The target was a DUF503 domain-containing protein from unclassified Candidatus Aminicenantes.

Target sequence: MVIGLLLLDLHLPYARSLKDKRRELNRIRDRVRKKFNAAYAELDFQETWQRSRIGIVTLNNQRSMVEAQLQAVLRDVEQSFNGETVVADLLYY

Starting nanobody, numbered sequentially along the chain: DVQLQASGGGSVQAGGSLRLSCVASQNIPDFRPDGWYRQVPGSQRERVALIFQRSTIYAGSVEGRFTISRDNAKNSIYLQMNNLKPEDSAVYYCRAGGSGIYWGQGTQVTVSS

The predicted pose of the binder on its target:
């Protein structure tokens, strides 16, 4: 059994309120949940308008499958997120 | 005072090779070099290669051509860049991870056709 955790720092330089940030984060959350077998959570900077740290987690019986899925999530977020996506960490358990 | 020092940039013809180095000035537990991003003027920084404890990831555009490696004894990471293309021209930034993300000074890579 392998559990994978992708940690992303998201920067939203154009956000003018927490509402603006929530709208964009909800869009990313819904996209990830719809397209991938993965869970999503905001892990830090909940009170900051222009920054968030999110975690994406999945599990499978083979590490190669977990790696492929998390890298696919990363590419999708990098392409779809209206802002800058920075990979903070990628962990396997 | 901890600094990331990147070096090894320069000019090369297409098809050539370069090797970038990034050294942290001190070995602090939550400050380890772990990756390379690059930036062309007017664009956001783009991920090139990251090396974590148990994983290595590459941008699709460089996979098979670039190799990231780590030397923990020297508190350093390296990026071997082979078969360089004009599209690889950018300022290359190394970074260190830990409790935060820290960026070094960039080194310019210029690939002429």
């Amino acid at each position: 059994m392998v559990i994978g955790l992708l940690l992303l720092d998201l920067h939203l330089p154009y956000a003018r309120s927490l509402k603006d940030k929530r709208r964009e984060l909800n869009r990313i959350r819904d996209r990830v949940r719809k397209k991938f077998n993965a869970a999503y959570a905001e892990l830090d900077f909940q009170e900051t308008w222009q920054r968030s740290r999110i975690g994406i987690v999945t599990l499978n019986n083979q590490r190669s499958m977990v790696e492929a899925q998390l890298q696919a999530v990363l590419r999708d977020v990098e392409q779809s997120f209206n802002g800058e996506t920075v990979v903070a960490d990628l962990l396997y358990y | 005072d901890v600094q990331l020092q990147a070096s090894g940039g320069g000019s090369v013809q297409a098809g050539g090779s370069l090797r970038l180095s990034c050294v942290a000035s001190q070995n602090i537990p939550d400050f380890r070099p772990d990756g390379w991003y690059r930036q062309v003027p007017g664009s956001q920084r783009e991920r090139v290669a990251l090396i974590f404890q148990r994983s290595t990831i590459y941008a699709g555009s460089v996979e098979g051509r670039f190799t990231i490696s780590r030397d923990n004894a020297k508190n350093s990471i390296y990026l071997q860049m082979n078969n360089l293309k004009p599209e690889d021209s950018a300022v290359y930034y190394c970074r260190a991870g830990g409790s935060g993300i820290y960026w070094g000074q960039g080194t310019q890579v210029t690939v002429s056709s």

All structures and binding effects described here were predicted by computation, and none was measured.

## Variant 1: position 56

The replacement T to I at position 56 came out ahead of the starting design in the prediction. In the binder's CDR2, T56 had only grazed target Q71, and I56 made no lasting contact. Elsewhere, binder Y37 and W103 gained packing against target V86, and binder Q44 against target G83, so the benefit may have been indirect. This variant became the running best.

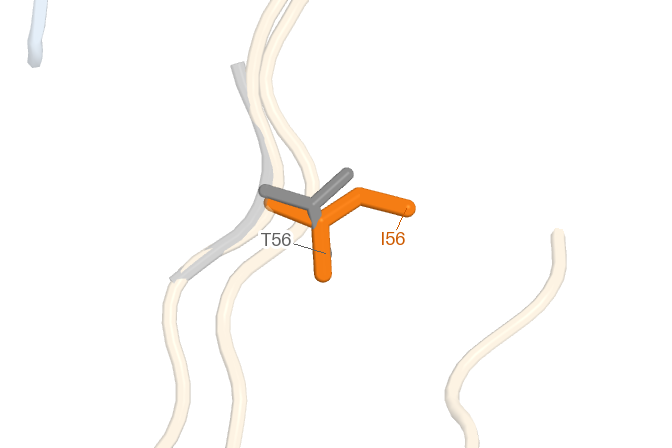
T to I at position 56, with the old side chain gray and the new one orange; target residues, blue in close-ups, were too distant to draw. Only one of the repeated predictions is pictured each time, with dashes for its possible hydrogen bonds; the text counts only contacts that most of the models share.

## Variant 2: positions 55, 57, 97 and 101

With S to T at position 55, I to T at 57, G to S at 97 and I to G at 101, computed binding went down sharply. Binder I57 had rested against target Q71 and L90, and binder I101 against target A88. Both replacements removed hydrophobic surface, but the model found no reliable pose that could show the consequences. The running best stood.

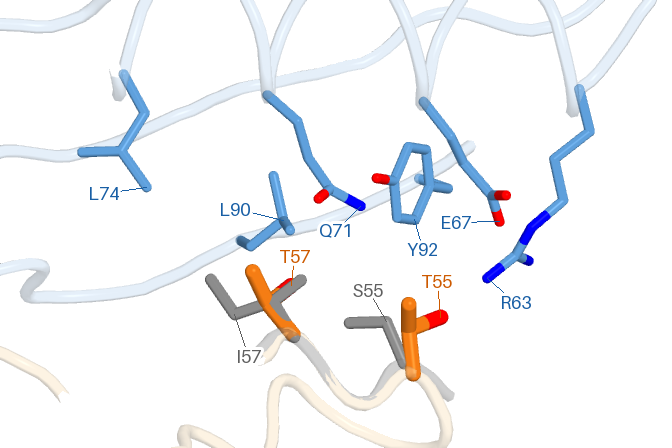
S to T at position 55 and I to T at 57, laid onto the earlier pose near target R63, Q71, L90 and Y92.

## Variant 3: positions 52, 54, 99 and 101

Combining F to L at position 52, R to G at 54, S to L at 99 and I to G at 101 ranked lower than the running best. Binder F52 had covered target V87, D89 and L90, whereas the smaller leucine reached only L90. The glycines gave up a hydrogen bond to target R63 and packing against target A88. New contacts, including a hydrogen bond from the backbone of binder L99 to target R53, apparently did not compensate.

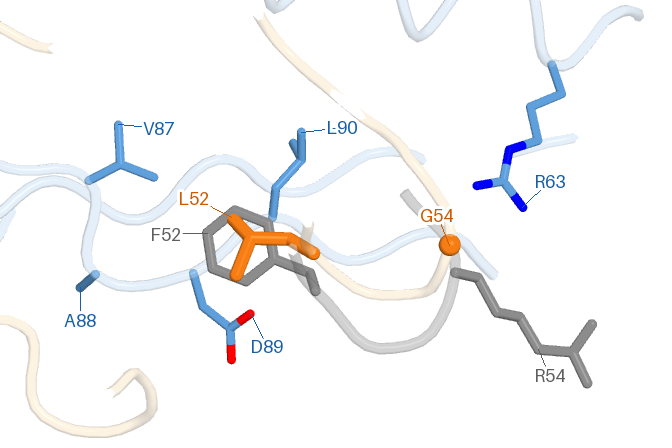
F to L at position 52 and R to G at 54, with target R63, V87, D89 and L90.

## Variant 4: positions 54 and 55

The predicted effect of R to I at position 54 with S to Y at 55 was strongly negative. The backbone of binder R54 had hydrogen-bonded to target R63, while binder S55 lightly brushed target R63, L90 and Y92. A bulky ring in place of serine may have crowded this edge, though no dependable pose emerged to confirm it.

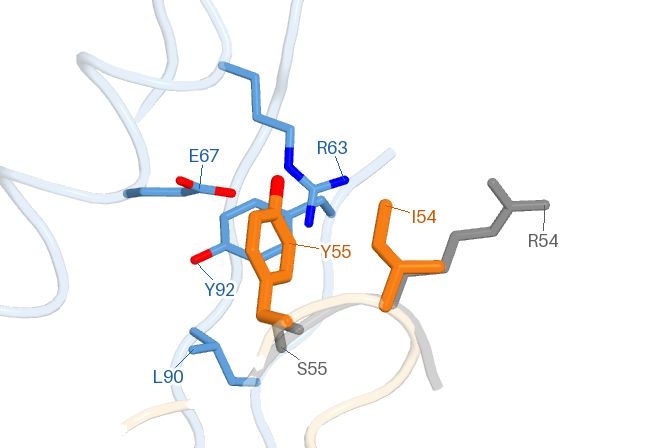
R to I at position 54 and S to Y at 55, laid onto the earlier pose beside target R63, E67, L90 and Y92.

## Variant 5: positions 50, 57, 95 and 101

A variant carrying L to M at position 50, I to T at 57, R to L at 95 and I to K at 101 was far less likely to bind, by the model. All four original residues had touched the target: L50 and R95 at V87, I57 at Q71 and L90, and I101 at A88. A leucine side chain could not supply arginine's hydrogen bond to the target backbone, but with the pose uncertain, no single loss could be blamed.

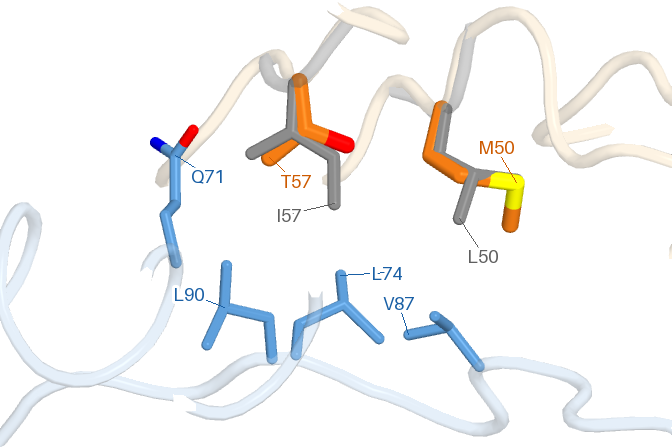
L to M at position 50 and I to T at 57, laid onto the earlier pose near target Q71, L74, V87 and L90.

## Variant 6: position 57

On its own, I to T at position 57 came out far behind in the prediction. Isoleucine had packed against target Q71 and L90, while threonine offered only a hydrogen bond to Q71. That polar contact, formed in competition with water, was probably a poor exchange for nonpolar packing. This replacement could have been enough to account for variants 2 and 5.

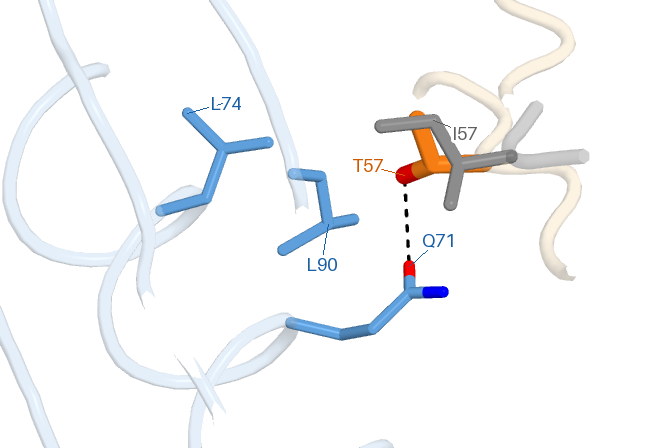
I to T at position 57, with target Q71, L74 and L90.

## Variant 7: positions 50, 52, 55 and 101

After L to V at position 50, F to Y at 52, S to V at 55 and I to V at 101, computed binding dropped steeply. The valines at 50 and 101 shortened side chains that had met target V87 and A88, and tyrosine added a hydroxyl to the ring lying over target V87, D89 and L90. The binder could not be placed with confidence, leaving the cause unresolved.

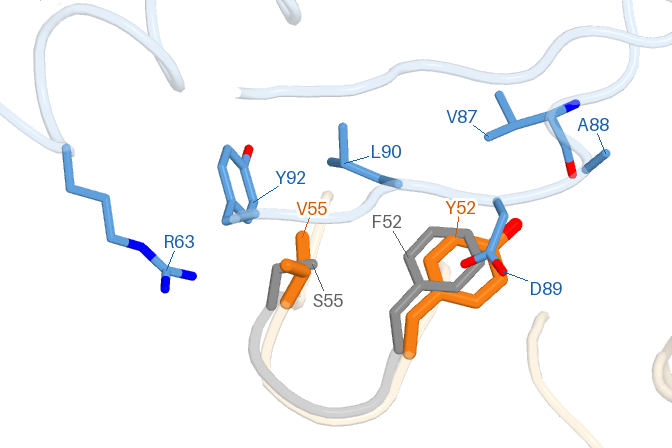
F to Y at position 52 and S to V at 55, laid onto the earlier pose near target R63, V87, D89 and L90.

## Variant 8: position 55

The single replacement S to F at position 55 ranked lower. Where serine had hardly touched the target, phenylalanine lay against its E67, L70, Q71, L74 and L90. However, the pose shifted: binder Y37 lost its packing against target V86 and its hydrogen bond to the V87 backbone, and binder Q44 left target G83. Accommodating the ring seemed to cost more at the framework than it gained locally.

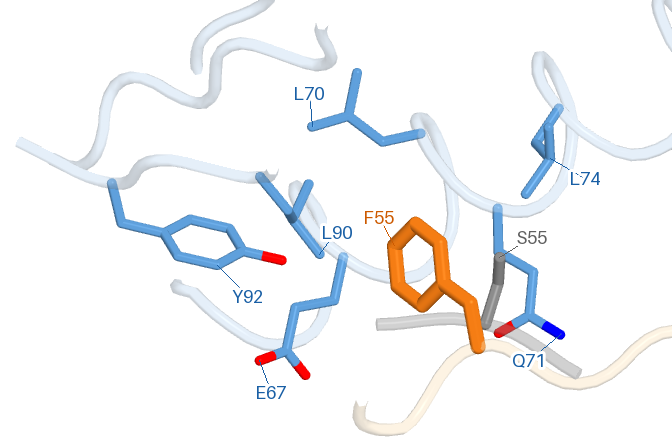
S to F at position 55, with the old binder laid onto the new pose near target E67, L70, Q71, L74 and L90.

## Variant 9: positions 52 and 55

Pairing F to H at position 52 with S to Q at 55 had a large negative predicted effect. Histidine put a more polar ring where binder F52 had met target V87, D89 and L90, and glutamine lengthened a side chain that had only skimmed the target. Either might have disturbed the fit, and the model settled on no convincing arrangement.

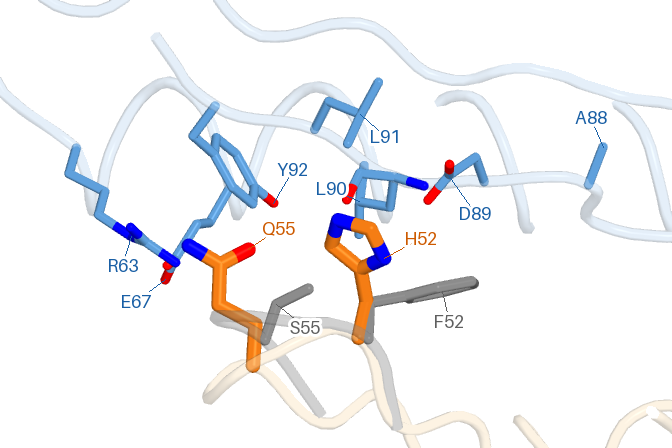
F to H at position 52 and S to Q at 55, laid onto the earlier pose near target R63, D89, L90 and Y92.

## Variant 10: positions 52, 98, 99 and 101

Together, F to L at position 52, G to N at 98, S to R at 99 and I to G at 101 ranked far lower. Binder L52 retained only target D89, binder N98 made no stable contact, and the packing from position 101 to target A88 disappeared. Binder R99 reached the target but lay against its R53, where the two positive charges may have repelled each other.

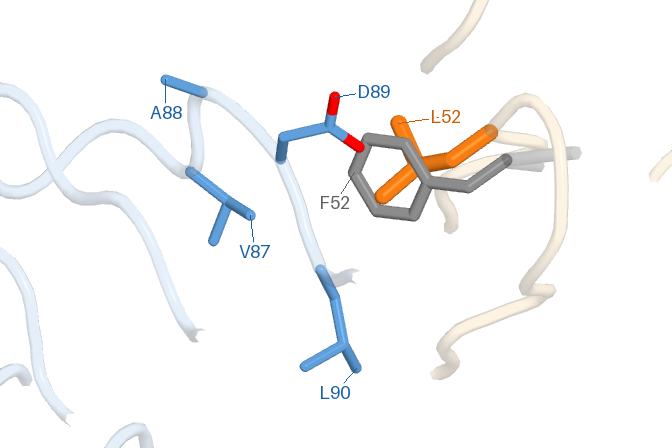
F to L at position 52, with target V87, A88, D89 and L90.

## Variant 11: positions 54 and 101

With R to G at position 54 and I to G at 101, the design was less likely to bind, by the model. It lost the hydrogen bond to target R63 and the packing against target A88, and gained nothing. Glycine may also have loosened the loops. The same pair was present in variant 3, so that setback need not have come from its leucines.

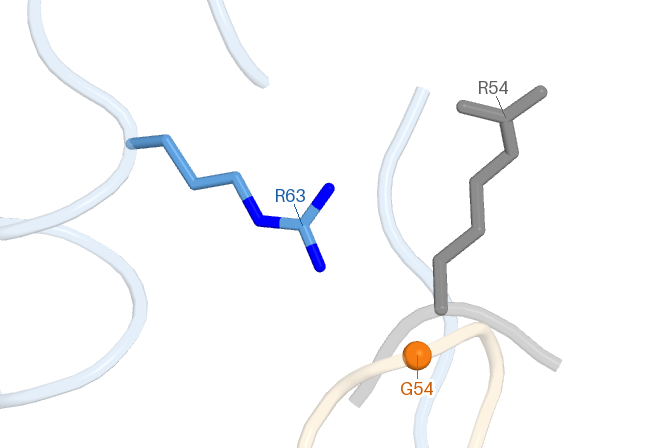
R to G at position 54, with target R63.

## Variant 12: positions 54, 57, 95 and 101

The set of R to F at position 54, I to T at 57, R to S at 95 and I to T at 101 finished far behind in the prediction. The original residues had engaged target R63, Q71, L90, V87 and A88, and no trustworthy pose showed what remained. Serine was probably too short to reach the target's V87 backbone, although threonine at 57 had already caused a large drop by itself.

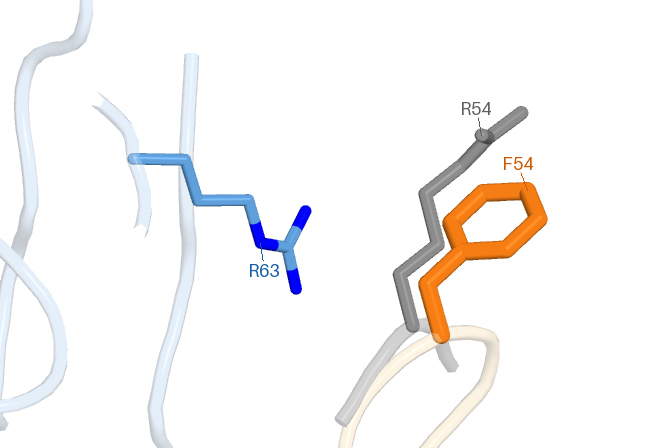
R to F at position 54, laid onto the earlier pose beside target R63.

## Variant 13: positions 50 and 55

Making L to I at position 50 and S to Y at 55 sent computed binding far down. Isoleucine moved the branch point of the side chain that had leaned on target V87, while tyrosine added bulk near target R63, L90 and Y92. The new contacts were uncertain, but the result agreed with variants 4 and 8 in suggesting that an aromatic ring suited position 55 poorly.

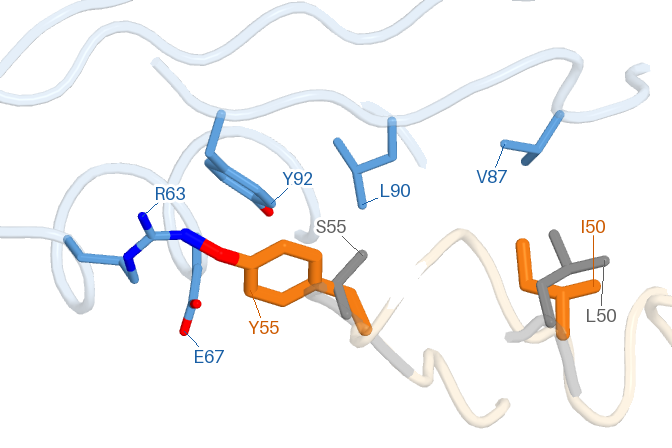
L to I at position 50 and S to Y at 55, with target R63, E67, V87, L90 and Y92.

## Variant 14: positions 33, 99, 100 and 101

The combination of P to V at position 33, S to R at 99, G to N at 100 and I to G at 101 ranked higher. In the binder's CDR3, S99 and G100 had made no lasting contact. Now R99 formed a salt bridge with target D44, packed against target F45 and hydrogen-bonded through its backbone to target R51, which also bonded to binder N100. Binder R95 gained packing against target V86, while binder V33 and G101 had no stable partners.

The arginine thus met an opposite charge, unlike in variant 10. The new contacts plausibly outweighed the loss at target A88, though no replacement was tested alone. All four entered the running best.

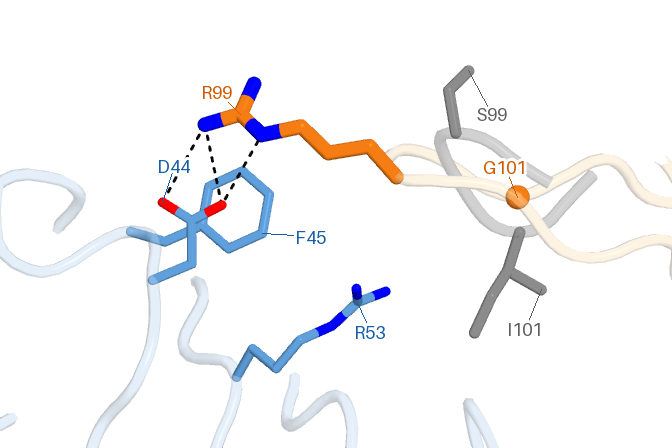
S to R at position 99 and I to G at 101, with the old binder laid onto the new pose near target D44, F45 and R53.

## Variant 15: positions 52 and 57

For F to L at position 52 with I to K at 57, the predicted effect was heavily negative. Binder F52 had spanned target V87 through L90, and binder I57 had met target Q71 and L90. No credible pose was found, but a charged lysine at this packing site was a reasonable suspect, given how polar threonine had fared there.

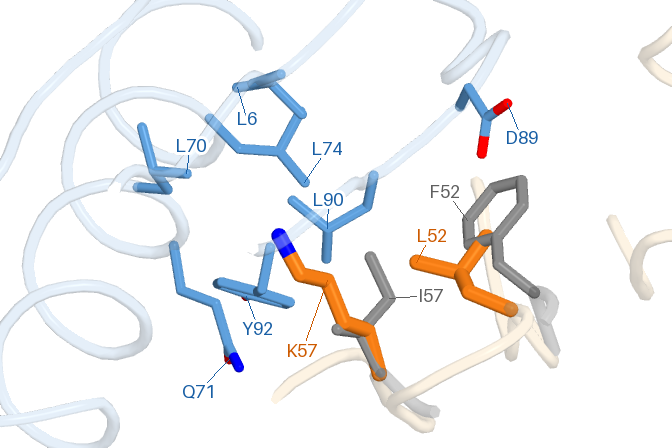
F to L at position 52 and I to K at 57, laid onto the earlier pose near target Q71, L74, D89 and L90.

## Variant 16: positions 29 and 52

With P to S at position 29 and F to L at 52, computed binding went up. Neither residue at 29 held on to the target, and binder L52 kept only target L90 from phenylalanine's broad footprint. Binder R54 lost its hydrogen bond to target R63, and binder I57 its contact with target L90.

In exchange, CDR1 joined the interface, with binder R32 against target D89 and L91 and binder V33 against D89. Removing proline may have freed that loop, or the smaller leucine may have made room for it. Since leucine at 52 had also appeared in losing variants, its value probably depended on context. Both replacements were carried into the running best.

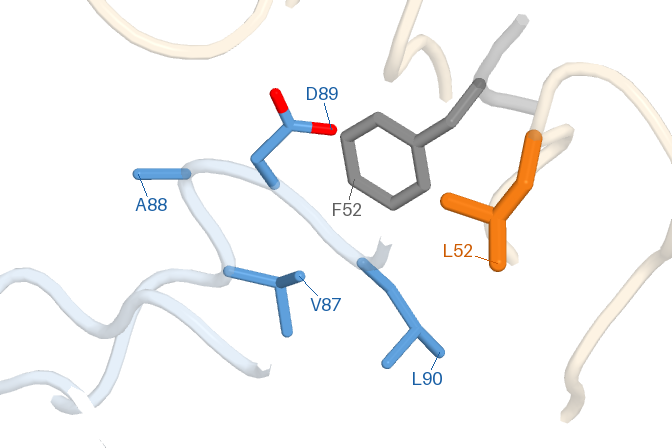
F to L at position 52, beside target V87, A88, D89 and L90.

## Variant 17: position 50

Changing L to D at position 50 left the design behind in the prediction. Aspartate still touched target V87, but binder R95 lost its hydrogen bond to that residue's backbone, and binder Q44 its packing against target E84. A carboxylate beside a nonpolar valine was probably costly, despite new CDR2 hydrogen bonds to target R63 and E67. Leucine stayed.

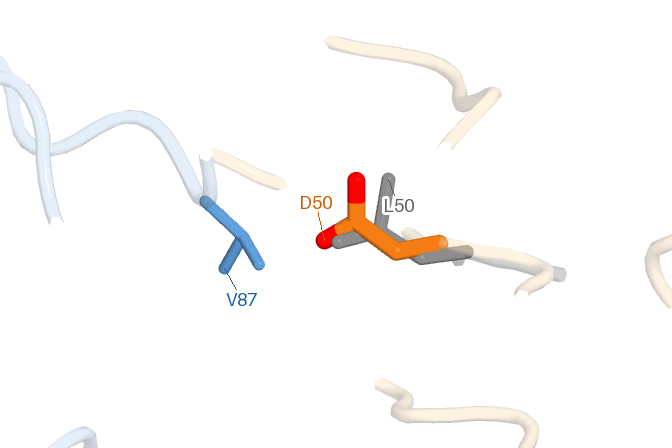
L to D at position 50, with target V87.

## Variant 18: position 57

The replacement I to L at position 57 ranked about level with the running best. Both side chains packed against target Q71, suggesting that size and nonpolar character mattered more here than the exact branching. Isoleucine was retained.

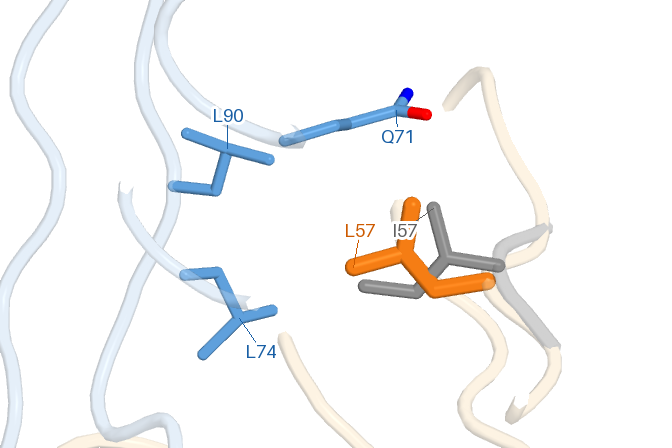
I to L at position 57, with target Q71, L74 and L90.

## Variant 19: positions 53 and 97

Introducing Q to G at position 53 and G to S at 97 made binding much less likely, by the model. Neither binder position had a lasting target contact before or after, so direct contacts did not explain the result. Binder N100 regained its hydrogen bond to target R51, but the CDR1 packing against target D89 and L91 vanished. Adding one glycine and removing another may have changed the loops' preferred shapes. Neither replacement was kept.

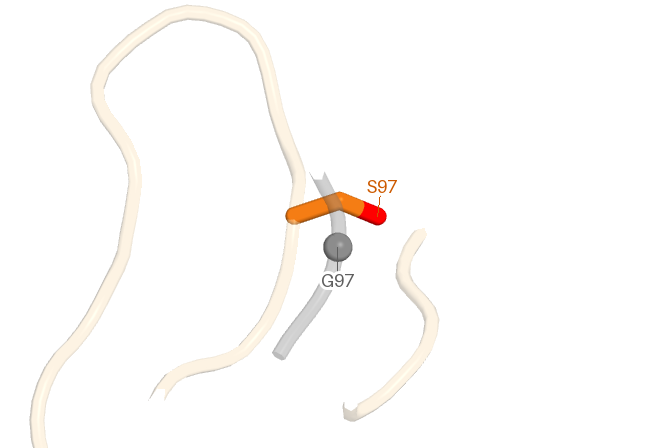
G to S at position 97, with no target residue near enough to draw.

## The resulting design

Variant 16 was the best overall and came out far ahead of the start in the prediction, with a confidently modelled interface. It carried P to S at position 29, P to V at 33, F to L at 52, T to I at 56, S to R at 99, G to N at 100 and I to G at 101.

Final sequence: DVQLQASGGGSVQAGGSLRLSCVASQNISDFRVDGWYRQVPGSQRERVALILQRSIIYAGSVEGRFTISRDNAKNSIYLQMNNLKPEDSAVYYCRAGGRNGYWGQGTQVTVSS

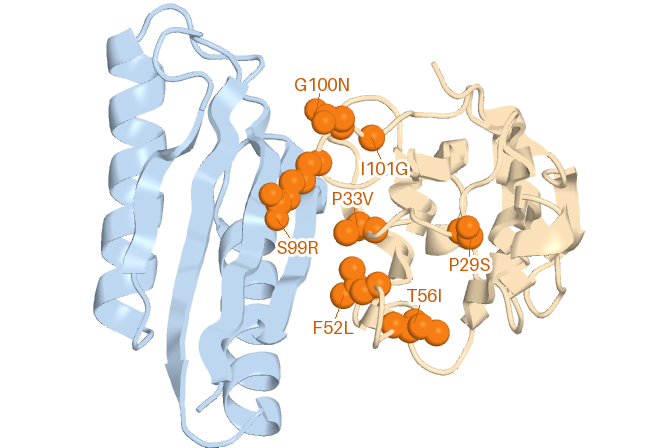
The whole final complex, with the target pale blue, the binder pale orange and the side chains that differed from the start as orange spheres.

## What the predictions favored

The predictions favored a binder that gripped the target strand from E84 to L91. Binder Y37 and R95 hydrogen-bonded to the backbone of target V87 and, with binder W103, packed against target V86. Binder R45 and R47 supplied positive partners for target E84 and E78. Of these binder residues only R95 was varied, and never alone, so their importance was inferred from contacts.

Nonpolar side chains were preferred at binder position 50 against target V87, at 52 against target L90, and at 57 against target Q71, where isoleucine and leucine served about equally. The best design added binder R32, V33 and R99 around target D89, with both arginines forming salt bridges to it. R99 also packed against target L7 and A88 and hydrogen-bonded to A88, backbone to backbone. Its partners differed between models, so its exact placement was less certain.

The predictions favored keeping a small serine at binder position 55 and avoiding aromatic bulk there, a negative charge at 50, and polar or charged residues at 57. Every variant that replaced binder R54, R95 or G97 also ranked lower, though always alongside other replacements. Added contacts tended to help computed binding when the hydrogen bonds to the target strand survived and new charges met opposite ones.